Designing a minibinder against a Halodesulfovibrio polyketide cyclase family protein

One phenylalanine on a target helix touches all three helices of the starting binder. It sits in a largely hydrophobic site, dotted with arginines, on a Halodesulfovibrio protein of the polyketide cyclase / dehydrase and lipid transport family.

Target sequence: MGLLDSLLPEFDAVEYHEITVNKPVESVFDALKCVDFGASKTIATLFKLRGIPSTHLTIQGLVDQGHFSLLGEESPHELVLGLMVNKAPVPIESGEAFATNSVAARMRIGCNYQCSRIDDTTTRLSTETRVAVTGTMSKVFFHCYWLFIKPFSGWIRRIMLRLVKEKAEGMER

Starting binder, 69 residues: RRRRERAERRARRQLEILRRMFPEMDEETYRRAYESVMRAARRGILGGSVLEYPLRAVDFALFAPSAAQ

In silico complex, binder last:
């Protein structure tokens, strides 16, 4: 049972991806925290089309720019990012506030990155995203929306994992 | 319907542009995207640009769904 299970056990959509990295868990977790996802030409191009800056897209950068909140970390195995949305993003005061939905957000998104030991030189890097939607009509609209973006979402997630893999395997450690 | 046929032709052209814009996109991703977009176009529920879908996916993965606001 990981942190994500504790923070968002019930959800309306889930997405899971994984990749094998030929580095120890600690190295992969370090790479995860250092990688800039804007290094992808694909991601950078998509940000450019939106007119959104694609600099500083590290995990900490996403948090500092207010895109996501860091809900928890159990180094070197898991970190969890979260977002609560009504009409616009809503501040997350704590992991407990997120888990209980104390502010009654219409949408909560919890996303983890997890490093699992395969052996001393090999790590399973995985990401799981959970989305919980409040309200019957909102759930229906979200489900339809999700069906349309799902192929693209999976594509972006695989790019993100590949960037971490490449970062880790290019490091001396 | 003629409107739907135009929508399908527009969607195909946009999917071709998308493929050229993102040459790194794997065949499976493109196939699934193509099927999803063309289904929506045939049903008359495809709104706006096909590029909206990968843009929404990036928002979902790296930026809040309503982050432009």
């Amino acid at each position: 049972m990981g942190l994500l299970d504790s923070l968002l056990p019930e959800f309306d959509a889930v997405e899971y991806h994984e990749i094998t990295v030929n580095k120890p868990v600690e190295s992969v977790f370090d790479a995860l925290k250092c990688v800039d996802f804007g290094a992808s030409k694909t991601i950078a191009t998509l940000f450019k089309l939106r007119g959104i800056p694609s600099t500083h897209l590290t995990i900490q950068g996403l948090v500092d720019q207010g895109h996501f909140s860091l809900l928890g970390e159990e180094s070197p195995h898991e970190l969890v990012l979260g977002l609560m949305v009504n009409k616009a993003p809503v501040p997350i005061e704590s992991g407990e506030a997120f888990a209980t939905n104390s502010v009654a957000a219409r949408m909560r998104i919890g996303c983890n990155y997890q490093c699992s030991r395969i052996d001393d030189t090999t790590t399973r890097l995985s990401t799981e995203t959970r989305v919980a939607v409040t309200g019957t009509m909102s759930k229906v609209f979200f489900h339809c929306y999700w069906l349309f973006i799902k192929p693209f979402s999976g594509w972006i997630r695989r790019i993100m994992l590949r960037l971490v893999k490449e970062k880790a395997e290019g490091m001396e450690r | 319907r003629r409107r739907r046929e135009r929508a399908e032709r527009r969607a195909r052209r946009q999917l071709e542009i998308l493929r050229r814009m993102f040459p790194e996109m794997d065949e499976e991703t493109y196939r699934r995207a193509y099927e999803s977009v063309m289904r929506a176009a045939r049903r008359g529920i495809l709104g706006g640009s096909v590029l909206e879908y990968p843009l929404r996916a990036v928002d979902f993965a790296l930026f809040a769904p309503s982050a432009a606001q």

Every structure and binding effect described here comes from a computer model rather than a measurement.

Step 1. Thr29→Ile, in the binder's second helix, is predicted to bind more weakly than the starting design. Thr29 rests against target Trp155 and hydrogen-bonds to target Arg158. Isoleucine has no hydroxyl to offer the arginine, which may explain the loss, although the new complex is too uncertain to show its contacts.

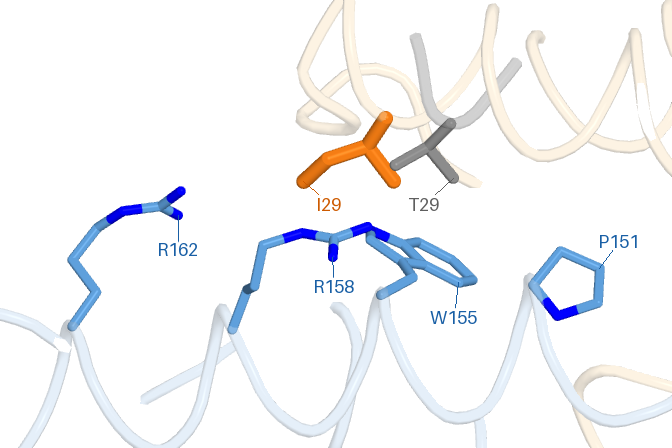
Thr29→Ile, with the old side chain in gray, the new one in orange, and target Pro151, Trp155, Arg158 and Arg162 in blue. Each close-up shows one of several predicted models, with close polar atoms joined by dashes; some don't hold up in repeat predictions, and the text doesn't count them.

Step 2. With Met25→Gln, in the loop after the first helix, the design is predicted to bind much more weakly. Methionine lies against target Trp155, and a polar amide is probably a poorer partner for that ring. No reliable pose is available to check this.

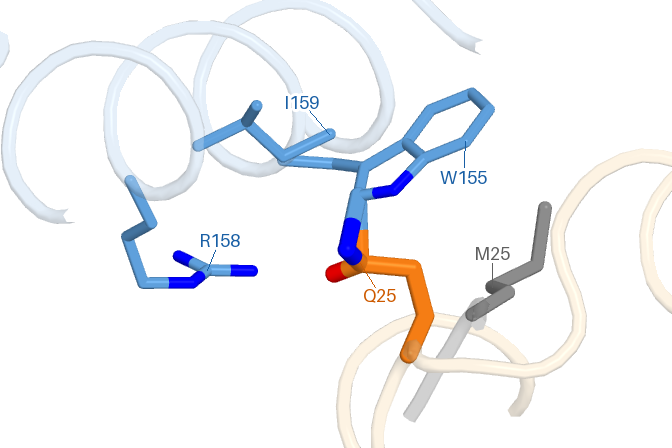
Met25→Gln beside target Trp155, Arg158 and Ile159.

Step 3. Met25→Ala is also predicted to bind much more weakly than the start. The pose is again uncertain, but alanine is probably too short to cover target Trp155. Together, the two replacements suggest that this position needs both reach and nonpolar character. The starting design remains the current lead.

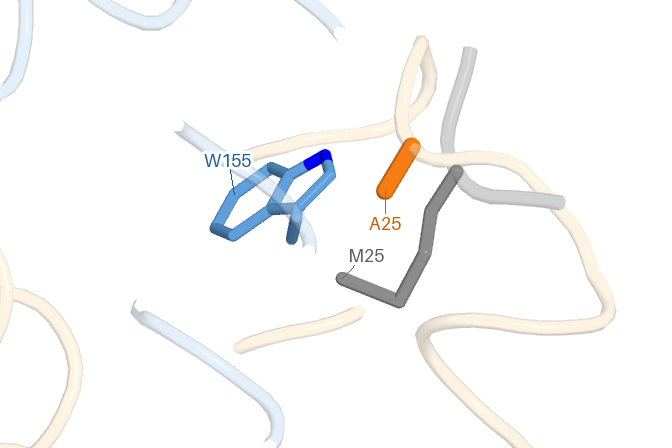
Met25→Ala beside target Trp155.

Step 4. Val37→Tyr in the second helix, with Ala64→Gly and Ala68→Phe in the tail, gives a design predicted to bind much more tightly. Neither Val37 nor Ala68 has a steady partner on the target. Tyr37 now meets target Phe148 and Phe152 and hydrogen-bonds to the Phe148 backbone. Binder Phe68 settles among target Arg106, Met107, Val133, Ser138, Phe141 and Phe142, and its backbone pairs with that of target Asn86. Gly64 trades alanine's contact with target Leu83 for a backbone hydrogen bond to target His67. The new rings plausibly bury unused hydrophobic surface, but the three effects cannot be separated here. All three replacements enter the current lead.

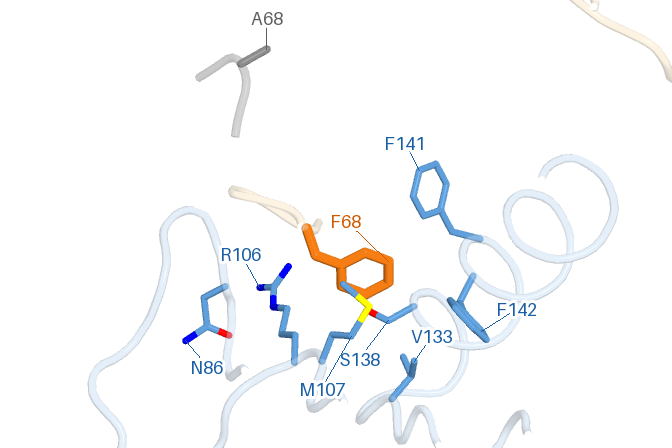
Ala68→Phe among target Asn86, Arg106, Met107, Val133, Phe141 and Phe142, with the old binder laid onto the new pose.

Step 5. Ala61→Pro, in the third helix, is predicted to bind much more weakly than the current lead. Alanine only grazes the target, whereas proline touches target Ser153 and Ile156 and makes a backbone hydrogen bond to Arg157. However, binder Phe60 loses target Thr129, and binder Leu62 loses target Phe37. Proline lacks the amide hydrogen that helps hold a helix together, so it may displace these neighbors.

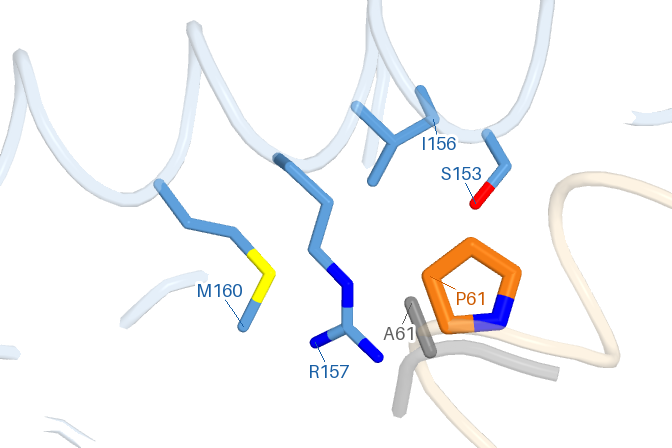
Ala61→Pro near target Ser153, Ile156, Arg157 and Met160.

Step 6. Leu62→Ile in the third helix comes with Gly64→Tyr and Gln69→Tyr in the tail, and predicted binding is much weaker. Binder Leu62 fills a pocket formed by target Phe37, Ile43, Phe47, Leu62 and Met160, of which isoleucine keeps only Phe47. Tyr64 gives up target His67, reaches target Tyr145, Trp146 and Ile149, and hydrogen-bonds to Glu15 and Ser153. Position 69, formerly just brushing target Arg106, now meets target Val85 and Lys87. These additions apparently fail to offset a poorly filled pocket or a rearranged tail.

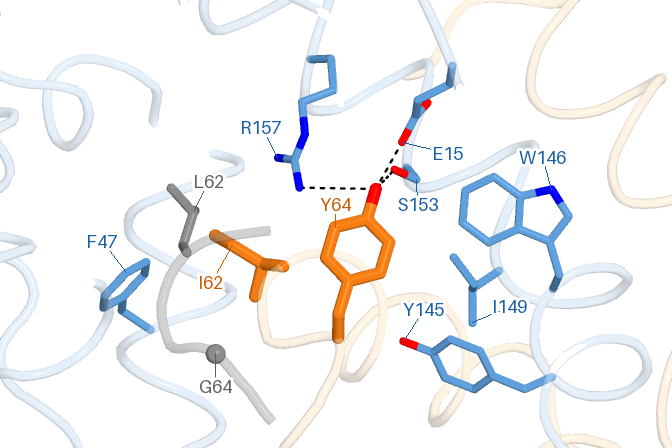
Leu62→Ile and Gly64→Tyr with target Glu15, Phe47, Tyr145, Trp146, Ile149 and Ser153, the old binder overlaid on the new pose.

Step 7. Combining Glu24→Pro, Met25→Leu and Ala33→Leu yields a binder predicted to bind much more weakly. In the current lead, loop residue Glu24 hydrogen-bonds to target Thr42, Met25 touches target Phe152 and Trp155, and Ala33 in the second helix fits against target Pro151 and Phe152. The variant cannot be placed with confidence, so a constrained loop, the missing methionine and crowding at position 33 all remain possible causes.

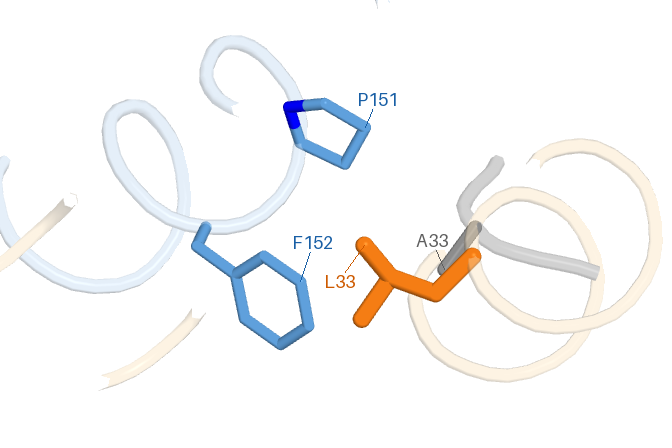
Ala33→Leu next to target Pro151 and Phe152.

Step 8. Phe22→Tyr and Glu24→Lys in the first loop, together with Tyr37→Leu, make predicted binding much weaker. Tyr22 keeps target Leu46 and Trp155 but loses Thr42 and Thr45, and Lys24 drops the hydrogen bond to target Thr42. Leu37 still touches target Phe148, without tyrosine's hydrogen bond or its contact with Phe152. Hydrogen bonds to target His67 also disappear, so the cost may be spread over several places.

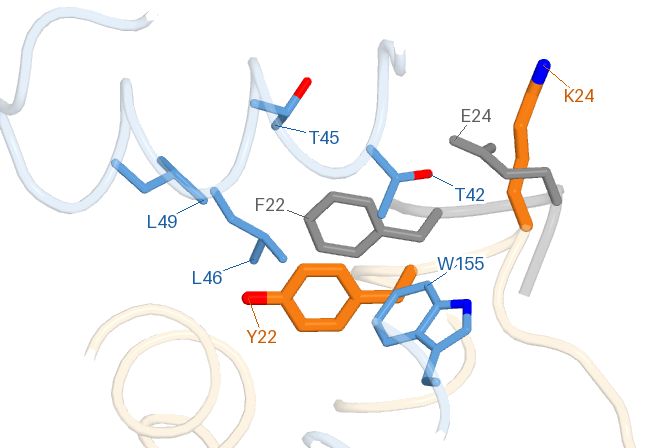
Phe22→Tyr and Glu24→Lys near target Thr42, Thr45, Leu46, Leu49 and Trp155.

Step 9. Phe22→Leu alone is predicted to bind more tightly and joins the current lead. Leucine retains target Thr45, Leu46 and Trp155 while letting go of Thr42, and binder Val58 gains contact with target Ile156. A smaller nonpolar side chain may let the binder seat better, though the contacts change too little to establish that.

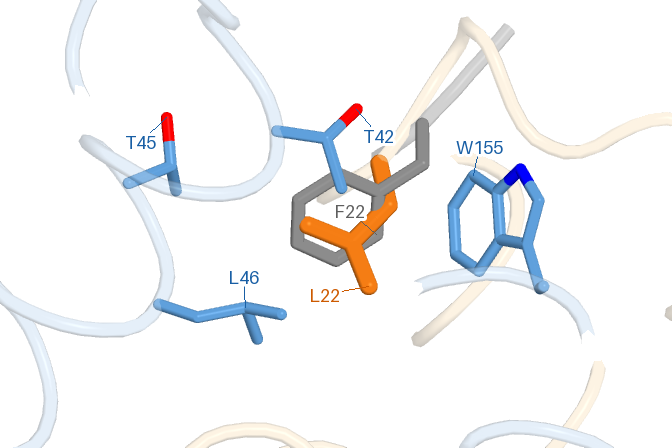
Phe22→Leu among target Thr42, Thr45, Leu46 and Trp155.

Step 10. A design carrying Thr29→Trp, plus Phe60→Ile and Phe63→Asp in the third helix, is predicted to bind much more weakly. Trp29 keeps target Trp155 but loses Phe152 and the Arg158 hydrogen bond, and binder Asp26 loses its salt bridge to that arginine. Ile60 holds target Ile109, Trp146 and Ile149 but misses Thr129 and Val131, which phenylalanine reaches. Asp63 exchanges contact with target Ile52 and Gly66 for a salt bridge to Arg50. The new charge pair seems insufficient to repay these losses.

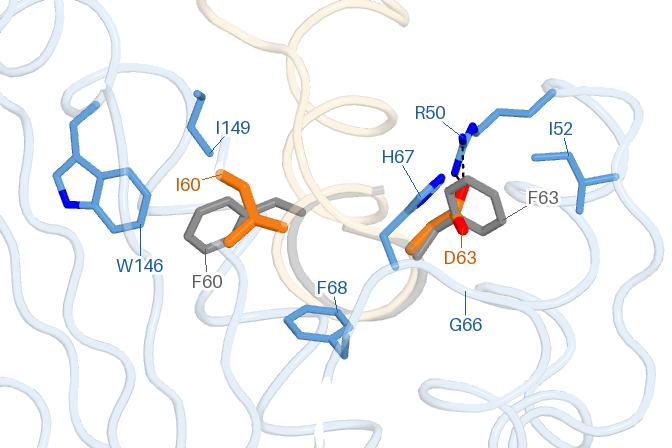
Phe60→Ile and Phe63→Asp with target Arg50, Ile52, Gly66, His67, Trp146 and Ile149.

Step 11. After Tyr37→Ile, the design is predicted to bind more weakly. Isoleucine only skims target Phe148, where tyrosine spans Phe148 and Phe152 and bonds to the backbone. This single replacement supports a contribution from Tyr37 itself, probably through its long ring and terminal hydroxyl.

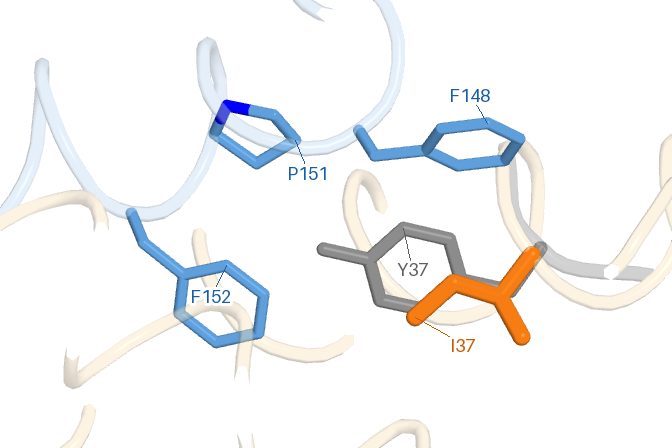
Tyr37→Ile beside target Phe148, Pro151 and Phe152.

Step 12. Leu55→Phe, Ala57→Tyr and Phe63→Gln, all in the third helix, lead to much weaker predicted binding. Phe55 keeps target Leu46 and Leu49 but loses Arg50, while Tyr57 adds target Ile156 to alanine's Phe152 and Ser153. Gln63 leaves target Ile52, Gly66 and His67 altogether. Binder Val58, Phe60 and Leu62 also shed contacts, suggesting that the extra bulk or the polar residue shifts the helix.

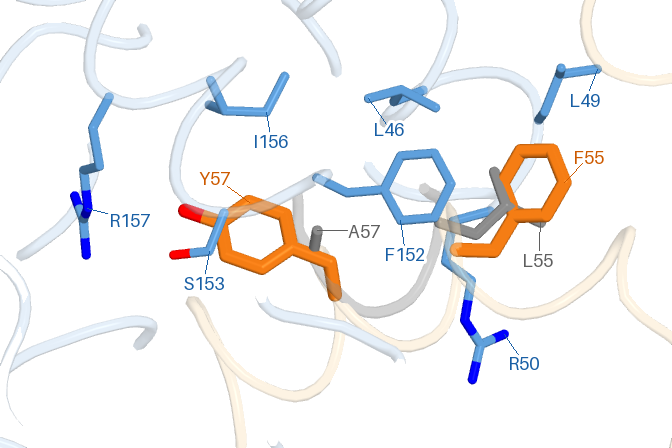
Ala57→Tyr and Leu55→Phe near target Leu46, Leu49, Arg50, Phe152, Ser153 and Ile156.

Step 13. Phe63→Leu is predicted to bind more tightly and is carried forward. Leucine keeps target Gly66 and the backbone pairing with His67, but its side chain now lies against target Phe47 instead of Ile52 and His67. Binder Ser66 picks up contact with His67 as Gly64 loses its hydrogen bond there. Leucine may fit this corner better while preserving the nonpolar character that aspartate and glutamine lack.

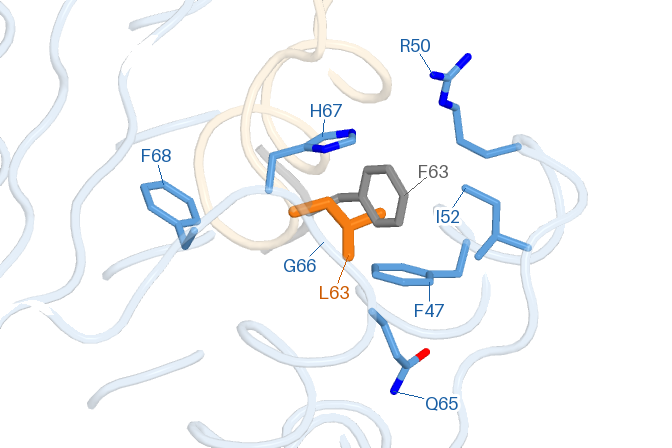
Phe63→Leu among target Phe47, Arg50, Ile52, Gly66 and His67.

Step 14. With Asp59→Ser in the third helix, the binder is predicted to bind more weakly. A salt bridge to target Arg50 becomes a hydrogen bond from a neutral side chain, so the negative charge probably matters. Backbone hydrogen bonds from binder Ala61 to target Arg157 and from binder Leu63 to target His67 are lost as well.

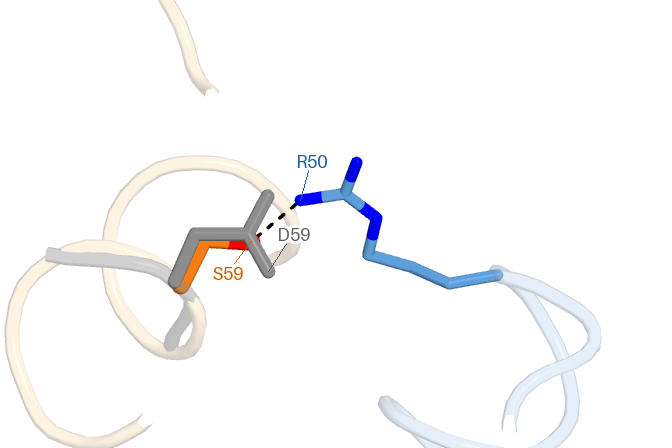
Asp59→Ser beside target Arg50.

Step 15. Tyr53→Asn, early in the third helix, is predicted to bind much more weakly. Tyrosine lies against target Phe148 and Phe152, whereas the short, polar asparagine finds no lasting partner. Binder Tyr37 also loses its hydrogen bond to Phe148, which suggests that the two tyrosines cover this aromatic patch together.

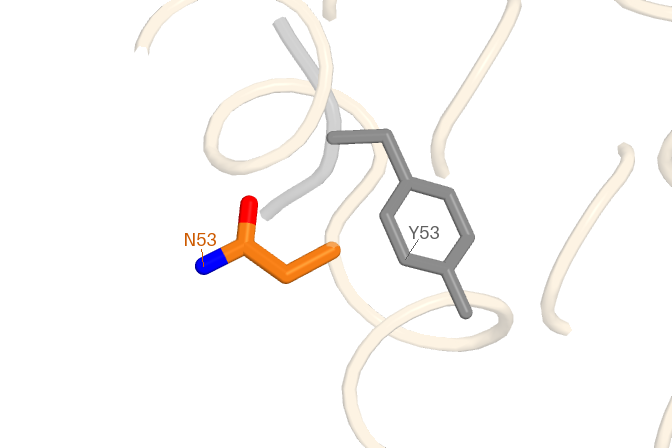
Tyr53→Asn, with the old binder laid onto the new pose and no target residue near enough to be drawn.

Step 16. Val58→Leu, in the same helix, leaves predicted binding about the same, and the current lead keeps valine. Both side chains touch target Leu46 and Phe47, though leucine loses Ile156. Binder Ala61 again loses its hydrogen bond to target Arg157, so that bond alone is unlikely to explain step 14.

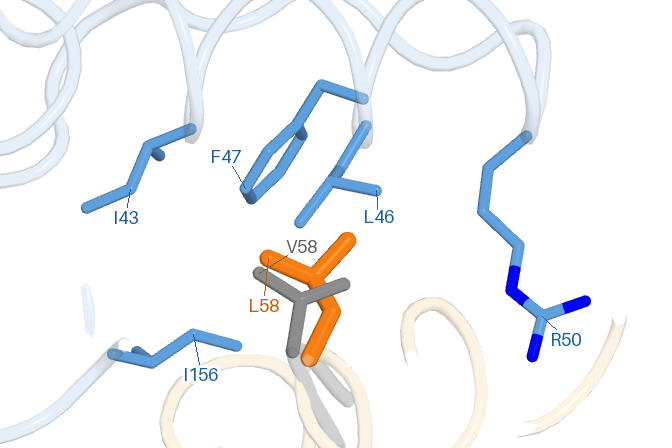
Val58→Leu among target Ile43, Leu46, Phe47, Arg50 and Ile156.

The best design overall comes from step 13. It carries Phe22→Leu, Val37→Tyr, Phe63→Leu, Ala64→Gly and Ala68→Phe, has a confidently modelled interface, and is predicted to bind much more tightly than the start.

Final sequence: RRRRERAERRARRQLEILRRMLPEMDEETYRRAYESYMRAARRGILGGSVLEYPLRAVDFALLGPSAFQ

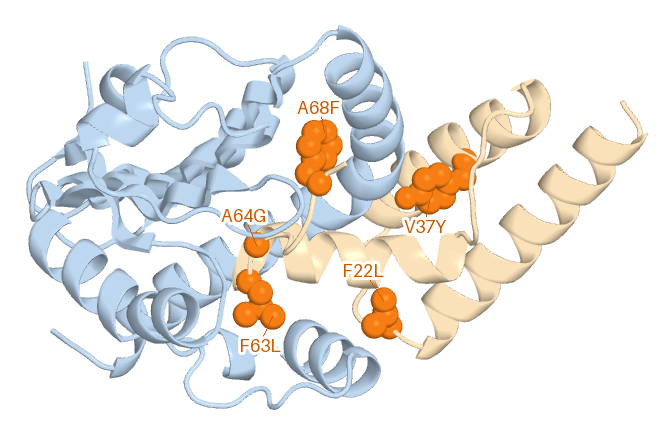
The final complex, with the target in pale blue, the binder in pale orange and side chains that differ from the start as orange spheres.

Against this target, the predictions favor broad hydrophobic coverage by side chains of well-matched size. Binder Tyr37 and Tyr53 cover target Phe148 and Phe152, and binder Met25 lies against target Trp155. Leucine is preferred to phenylalanine at binder positions 22 and 63, while position 58 accepts valine or leucine. Binder Phe60, Leu62 and Phe68 occupy further hydrophobic patches, although their support comes only from combined replacements. Target Arg50 and Arg158 are best served, among the residues tried, by binder Asp59 and Thr29 respectively.

The predictions disfavor short or polar side chains at binder positions 25 and 53, aliphatic ones at 37, loss of the charge at 59, and proline at 61. Less certainly, they also argue against polar residues at 63 and extra bulk at 33, 55 and 57.